# Tuning a minibinder against a DUF86 protein, side chain by side chain

A phenylalanine sits between a tyrosine and an arginine in a loop of our target, a DUF86 domain-containing protein from Methanomicrobiales. Its ring marks one end of the binding site, which continues across helices that mix greasy side chains with charged ones.

The target sequence is: MKDDSVYLRHILDEIAFLERIAKDRTLNDLINDDYFSHAVRSAIEVIGEAANNVPESVKGEYPDLPWKEMAALRNRIIHGYFRIDYSIVWDVIVNDLPEVKPAIFTILRDMDQHS

The starting design, a minibinder of 94 residues, is: SAQYYYFKYFFLLEQLSEAYNDPEALKELAEEYGELVNPEAKEIADEIVDEVLEEYPDDDDNTAAYKVFLRGRARGLTADEINYAVVKLVIRRQ

Folding the sequences together gives this model.
């Protein structure tokens, strides 16, 4: 049996890590502190990879989560014409990830009740 | 309910980076997002696009797109409606 919850728990662990390192930090810190920015980029890439690996059956049961958008985070920050700047990354961390967390907890609780 | 504005905008920027030199791909994006948007929201989106184009003619595409995003949020548009507006801005700037 594959444990369908492994990648969901990886997402939660990385969100918790981001919350710890971003505590009392600002967008200006993300722009100007290479150590911090490196840790943030690494964490969002790990979240993206975990989201990509969540089983399709789980994603189909919870279509309101932004699975493909989260999986896109595994792409390195792009140097394309429309570049991903740190203000967007910062707003993902402070505005969107907090909404993902309770949604993942709901999935995990549903899995416990049906296993 | 959760709109995931920044995740969806992040993803749109990837789509736009692939499509920006391809008028047919941009048209297809506009049609896809437009199917998710009610007619009243399309009017608000067009108004925002007009405002940004007129007020900030010297912005680069990234800066103009983000201004559309912020104004769409201020006007209460959904994430998909904002992404529609951003695609329309990019098309109009072509």
């Amino acid at each position: 049996m594959k444990d369908d919850s492994v990648y969901l728990r990886h997402i939660l662990d990385e969100i918790a890590f981001l919350e710890r390192i971003a505590k009392d930090r600002t967008l200006n810190d993300l722009i100007n502190d290479d150590y911090f920015s490196h840790a943030v980029r690494s964490a969002i890439e790990v979240i993206g990879e975990a989201a990509n690996n969540v089983p399709e059956s789980v994603k189909g049961e919870y279509p309101d989560l932004p699975w493909k958008e989260m999986a896109a985070l595994r792409n390195r920050i792009i140097h394309g014409y429309f570049r991903i700047d740190y203000s967007i990354v910062w707003d993902v961390i402070v505005n969107d990830l907090p909404e993902v967390k309770p949604a993942i907890f709901t999935i995990l609780r549903d899995m416990d009740q049906h296993s | 309910s959760a709109q995931y504005y920044y995740f969806k905008y992040f993803f749109l920027l990837e789509q736009l980076s692939e499509a920006y030199n391809d008028p047919e791909a941009l048209k297809e994006l506009a049609e896809e997002y437009g199917e998710l948007v009610n007619p009243e929201a399309k009017e608000i989106a067009d108004e925002i696009v007009d405002e940004v184009l007129e007020e900030y003619p010297d912005d680069d595409d990234n800066t103009a797109a983000y201004k559309v995003f912020l104004r769409g949020r201020a006007r209460g548009l959904t994430a998909d409606e904002i992404n529609y507006a951003v695609v329309k801005l990019v098309i109009r700037r072509q």

That phenylalanine is the target's F82. The binder lays its first helix along the site, reaching from the target's D96 to the F82 loop, where its fourth and fifth helices also make contact.

Each mutant below is made from the baseline, meaning the best design so far, and compared with it. All structures and outcomes are computed from models of the interface, not measured.

## Y6K

Replacing tyrosine with lysine early in the binder's first helix is predicted to be harmful. Y6 rests against the target's D91, V92, N95 and D96, and its backbone hydrogen bonds to D96. Lysine forms salt bridges with D91 and D96 but gives up that hydrogen bond, along with V92 and N95.

Other contacts shift too: the binder's F7 loses the target's L73 and V92, while its F10 and E14 reach the target's R76. The new charge pairs apparently cannot make up for the disturbed packing, and Y6 stays.

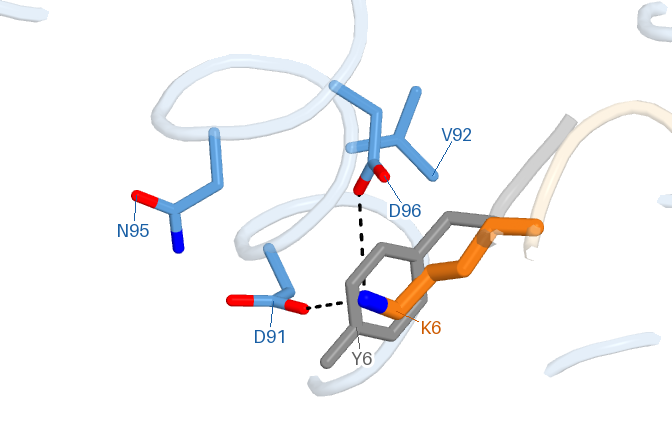
Y6K, with the old side chain in gray, the new one in orange, and the target's D91, V92, N95 and D96 in blue. Only one of the repeated predictions is pictured each time, with dashes for its possible hydrogen bonds; the text counts only contacts that most of the models share.

## N62Q

This mutation in the binder's fourth helix is predicted to be harmless, though no improvement. N62 touches the target's F82 and hydrogen bonds to the backbone of Y81 and R83. Glutamine, one carbon longer, loses the Y81 bond, keeps the rest and adds packing against R83. It looks like an even trade, so the baseline stands.

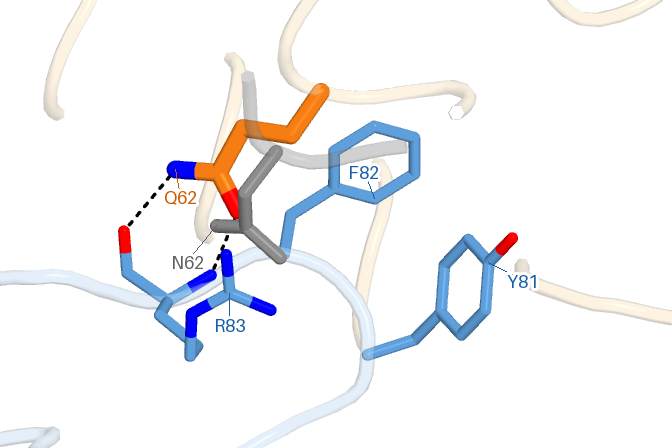
N62Q beside the target's Y81, F82 and R83.

## Y4H

Histidine in the loop before the binder's first helix is predicted to be harmful. Y4 spreads across the target's P66, D96, E99 and V100, whereas histidine here holds only P66. The smaller, more polar ring probably covers this patch less well. The baseline keeps its tyrosine.

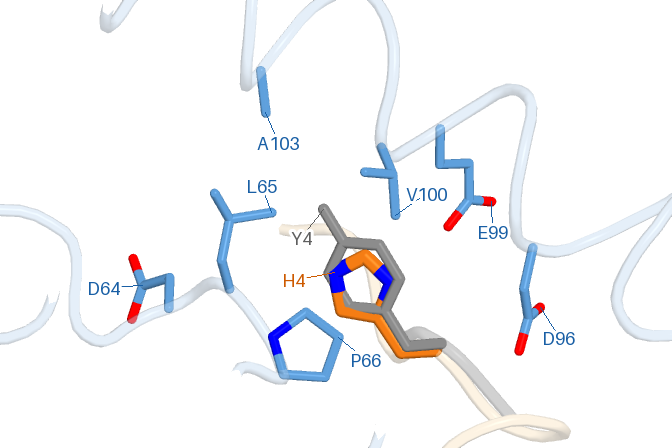
Y4H near the target's P66, D96, E99 and V100.

## Y4G

Removing the same side chain altogether is predicted to be very harmful, and the binder can no longer be placed reliably on the target. Glycine has nothing to lay against the target's P66 and V100, and it makes the backbone more flexible. Either effect could contribute, and the mutation is dropped.

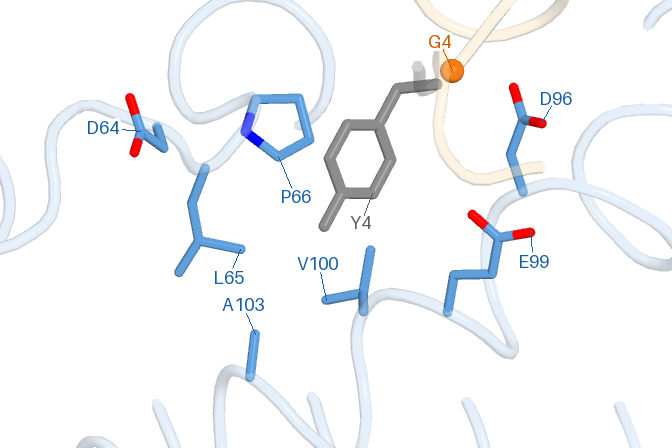
Y4G, with target residues including P66, D96 and V100.

## K8H and Y20L

Together, these mutations are predicted to be harmless. In the binder's first helix, K8 lies against the target's E69, and histidine hydrogen bonds to it instead. Just past that helix, leucine takes over Y20's contact with the target's Y81. The binder's Y4 also gains a hydrogen bond to the backbone of the target's E99.

Each position keeps its partner, which may be why so little changes. Neither mutation is carried forward.

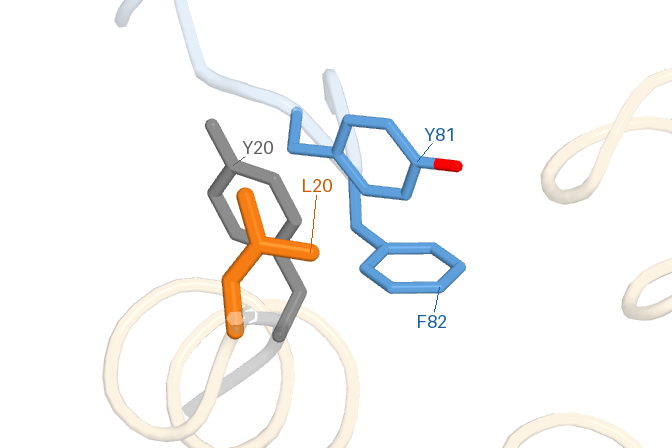
Y20L next to the target's Y81 and F82.

## Y4E

Glutamate at binder position 4 is predicted to be very harmful, leaving the binding arrangement uncertain. It would put a negative charge beside the target's acidic D96 and E99, while removing the ring that covers P66 and V100. Repulsion on top of lost packing is a plausible explanation. Y4 remains.

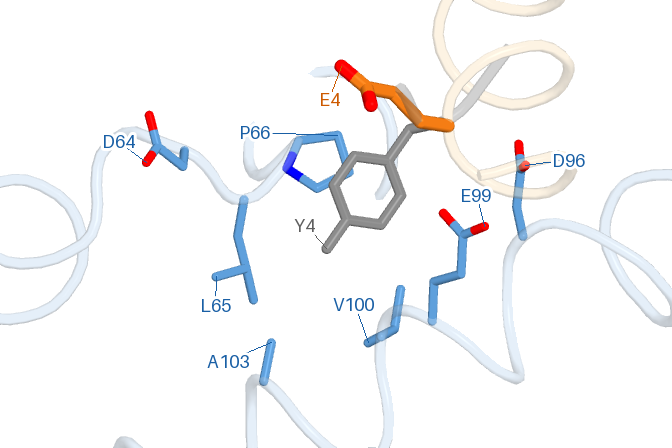
The Y4E mutant laid onto the baseline's pose, near the target's P66, D96, E99 and V100.

## F11N

Putting asparagine in the middle of the binder's first helix is predicted to be strongly harmful. F11 lies across the target's K68, E69 and A72, where a ring can use both alanine's methyl group and the carbon stems of the charged residues.

The mutant docks differently, with N11 only grazing the target's H38. This suggests that the ring helps hold the binder in position, and F11 is retained.

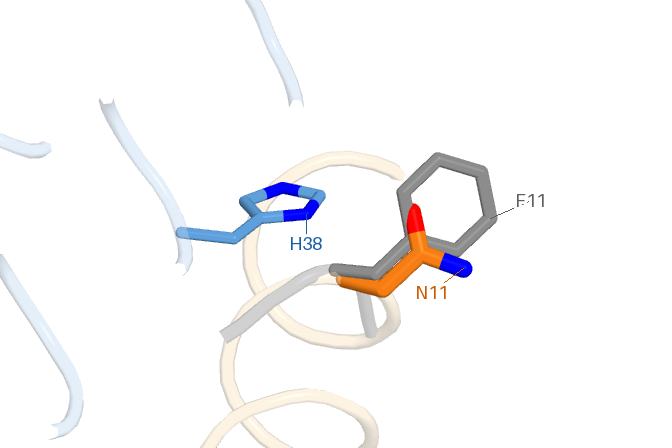
F11N near the target's H38, with the old binder laid onto the new pose.

## E14M

One helical turn further along the binder, exchanging glutamate for methionine is predicted to be helpful. E14 hydrogen bonds to the target's N75, while methionine settles against A72 and I84. Elsewhere, hydrogen bonds disappear from the binder's N62 to the target's Y81 backbone, and from the binder's Y66 to the target's D91.

Covering nonpolar surface seems to be worth more here than those polar links. E14M joins the baseline.

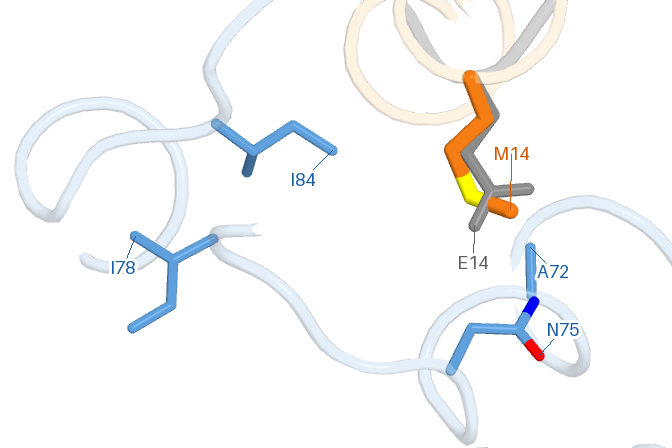
E14M among the target's A72, N75, I78 and I84.

## F10M

Methionine at position 10, on the same face of the binder's helix, is predicted to be helpful. F10 contacts the target's A72, L73 and I84. Methionine lets go of A72, keeps L73 and I84, and extends to I88 and V92.

A flexible chain may follow this uneven hydrophobic surface better than a rigid ring can. The baseline now carries F10M and E14M.

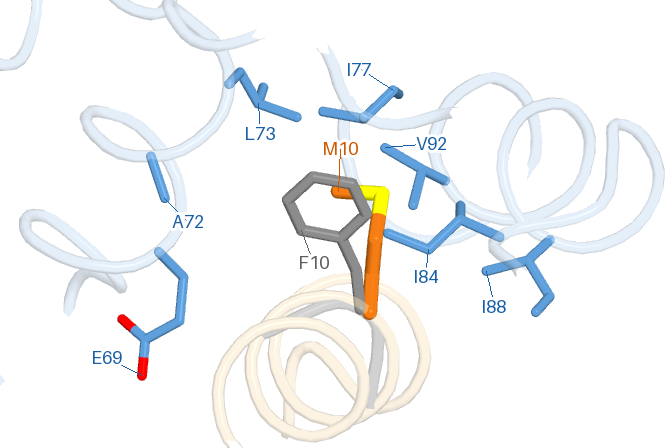
F10M with the target's A72, L73, I84, I88 and V92.

## L13A

Trimming this first-helix leucine to alanine is predicted to be harmful. The binder's L13 spans the target's F82 and I84, but alanine reaches only I84. Losing hydrophobic contact with the phenylalanine is the likely cost, so leucine stays.

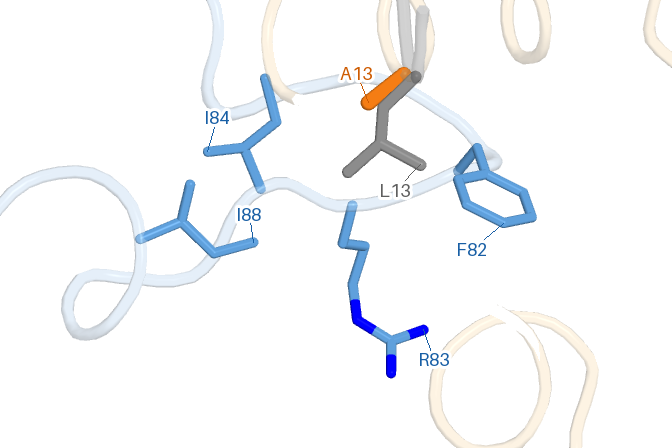
L13A facing the target's F82, R83, I84 and I88.

## K27E

Reversing a charge in the binder's second helix is predicted to be harmless. Neither lysine nor glutamate makes lasting contact with the target, which fits the neutral result. The baseline is unchanged.

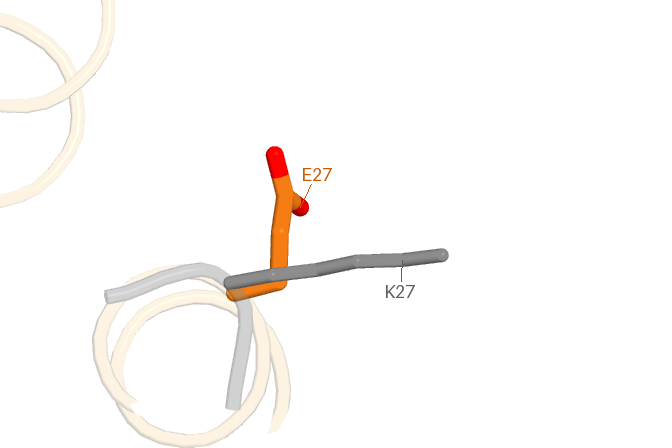
K27E, with no target residue close enough to be drawn.

## F11Y and S17N

This pair in the binder's first helix is predicted to be harmless, with no clear gain. Tyrosine keeps F11's contacts with the target's K68, E69 and A72, consistent with a ring being what that patch needs.

In the current baseline, the binder's S17 touches the target's G80 and hydrogen bonds to the backbone of Y81 and F82. Asparagine does the same and also leans on F82, while the binder's M10 loses the target's V92. Neither mutation is kept.

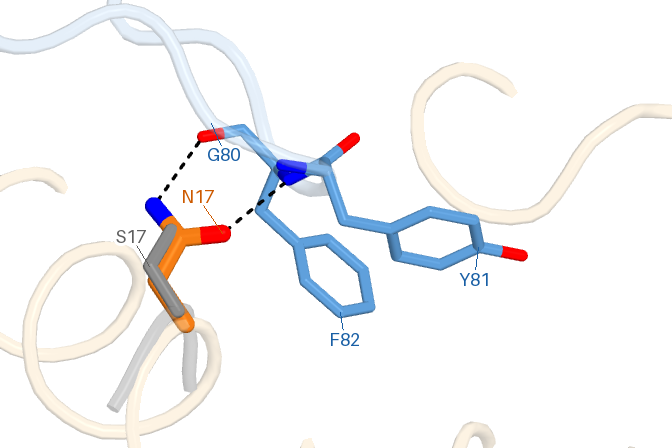
S17N alongside the target's G80, Y81 and F82.

## F7L and N38D

Combining these mutations is predicted to be helpful. F7, in the binder's first helix, sits among the target's E69, M70, L73, V92, D96 and L97. Leucine keeps all but L97 and preserves the hydrogen bond from its own backbone to D96. Binder position 38 lies in a loop and has no consistent target contact before or after. The binder's M10 also loses the target's V92.

The contacts alone do not explain the gain. Leucine may fit more comfortably, or aspartate may act through charge or the binder's own structure, but their effects cannot be separated. Both enter the baseline.

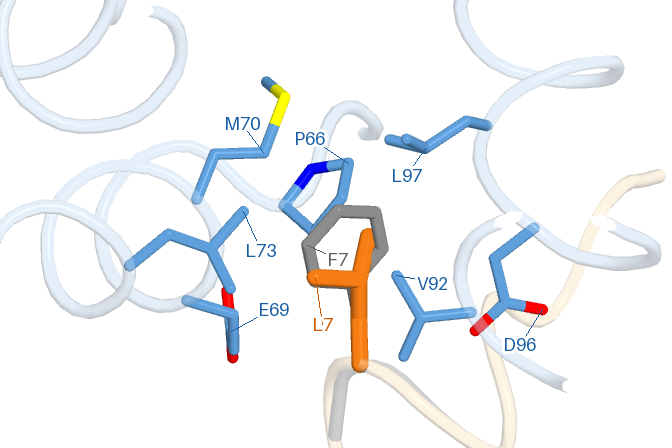
F7L surrounded by the target's E69, M70, L73, V92, D96 and L97.

## L7M

Changing the binder's new leucine to methionine is predicted to be harmless. Methionine trades the target's L73 for P66 and holds the other contacts, including the backbone hydrogen bond to D96. The pocket seems to accept more than one hydrophobic shape. With nothing gained, L7 stays.

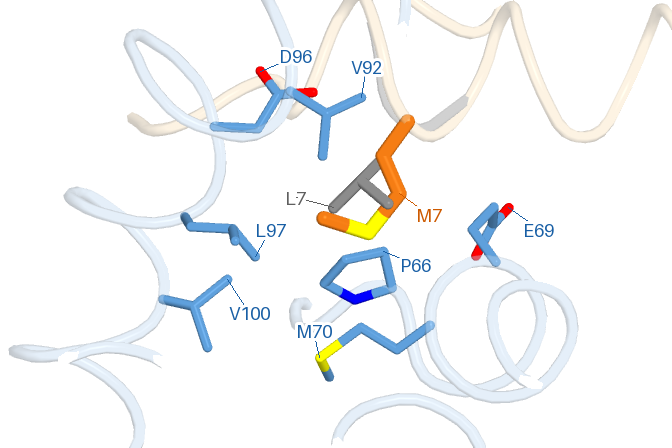
L7M amid target residues including P66, M70, V92 and D96.

## L13W

Tryptophan at binder position 13 is predicted to be harmful. It keeps leucine's contacts with the target's F82 and I84 and adds R83, while the binder's Y66 picks up the target's I88. However, the binder's M14 moves from the target's I84 to A72, and the binder's S17 loses both its G80 contact and its hydrogen bond to the Y81 backbone.

The bulky ring appears to unsettle its neighbors. Given the alanine result, a medium-sized side chain looks best suited, and leucine remains.

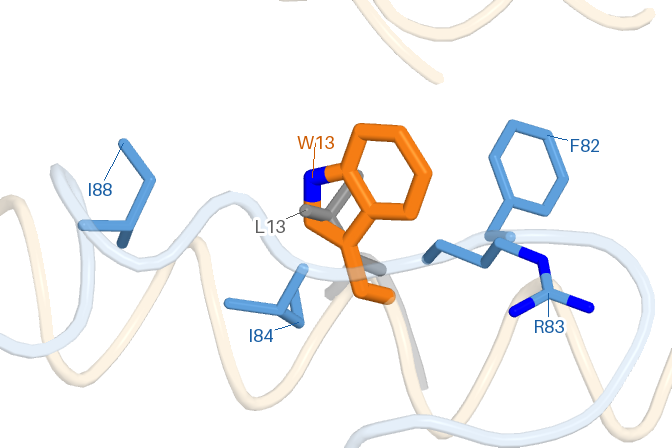
L13W against the target's F82, R83, I84 and I88.

## Y4H and Y6L

Replacing these tyrosines near the binder's N-terminus is predicted to be very harmful. This time histidine keeps Y4's contacts with the target's P66, D96, E99 and V100, and adds a hydrogen bond to D96. Leucine retains Y6's D91 contact and backbone hydrogen bond but no longer covers V92, N95 or D96. The binder's L7 also loses the target's M70.

Y4H alone does less damage, so lost packing at position 6 probably adds to the harm, although that comparison involves an earlier baseline. Both tyrosines stay.

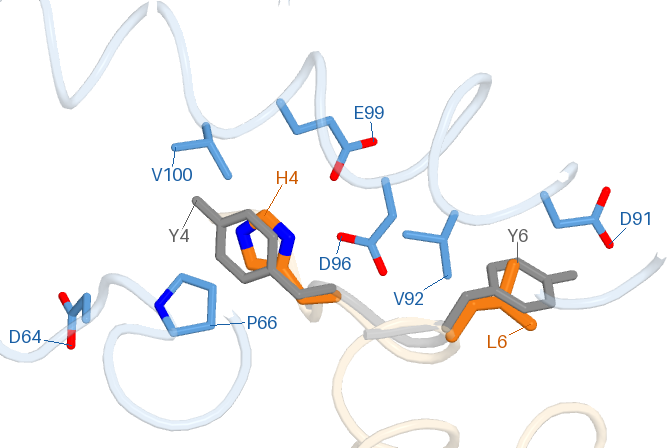
Y4H and Y6L with the target's P66, D91, V92, D96, E99 and V100.

## L7K

Lysine at binder position 7 is predicted to be severely harmful, and no dependable binding arrangement emerges. Leucine nestles against the target's M70, L73 and V92. Burying a charge among them is probably too costly, even with the acidic E69 and D96 nearby. Since the similarly long methionine is tolerated, charge is a likelier cause than length. L7 is kept.

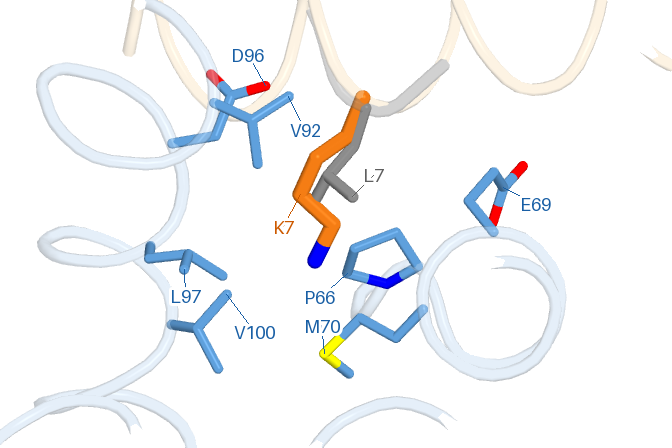
The L7K mutant laid onto the baseline's pose, with the target's E69, M70, V92 and D96.

## The best design

The best design in the series carries F7L, F10M, E14M and N38D. It is predicted to be far better than the start, and its interface is modelled with confidence.

Its sequence is: SAQYYYLKYMFLLMQLSEAYNDPEALKELAEEYGELVDPEAKEIADEIVDEVLEEYPDDDDNTAAYKVFLRGRARGLTADEINYAVVKLVIRRQ

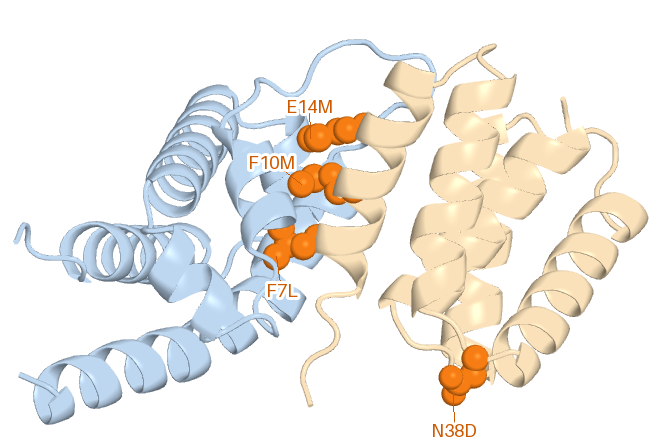
The whole final complex, with the target in pale blue, the binder in pale orange, and side chains that differ from the start as orange spheres.

## What this target wants from a binder

The predictions favor a helix with a hydrophobic face, built from aliphatic side chains and bordered by aromatic ones. Leucine or methionine suits binder position 7, against the target's M70 and V92. Methionine is favored at positions 10 and 14, which both touch the target's I84 in the final design. Around them, the models prefer tyrosine at position 4, over the target's P66 and V100, and at position 6, over V92 and N95. Position 11 takes either phenylalanine or tyrosine.

At the target's F82 loop, the predictions favor leucine at binder position 13 and accept polar side chains that hydrogen bond to the loop's backbone: serine or asparagine at 17, and asparagine or glutamine at 62. Positions 8, 20 and 27 tolerate the mutations tried.

The models disfavor giving up the tyrosines at 4 and 6 or the ring at 11, putting a charge into the pocket at 7, and making 13 much smaller or larger. On this surface, an added salt bridge or hydrogen bond is not expected to compensate for the loss of well-fitted hydrophobic packing.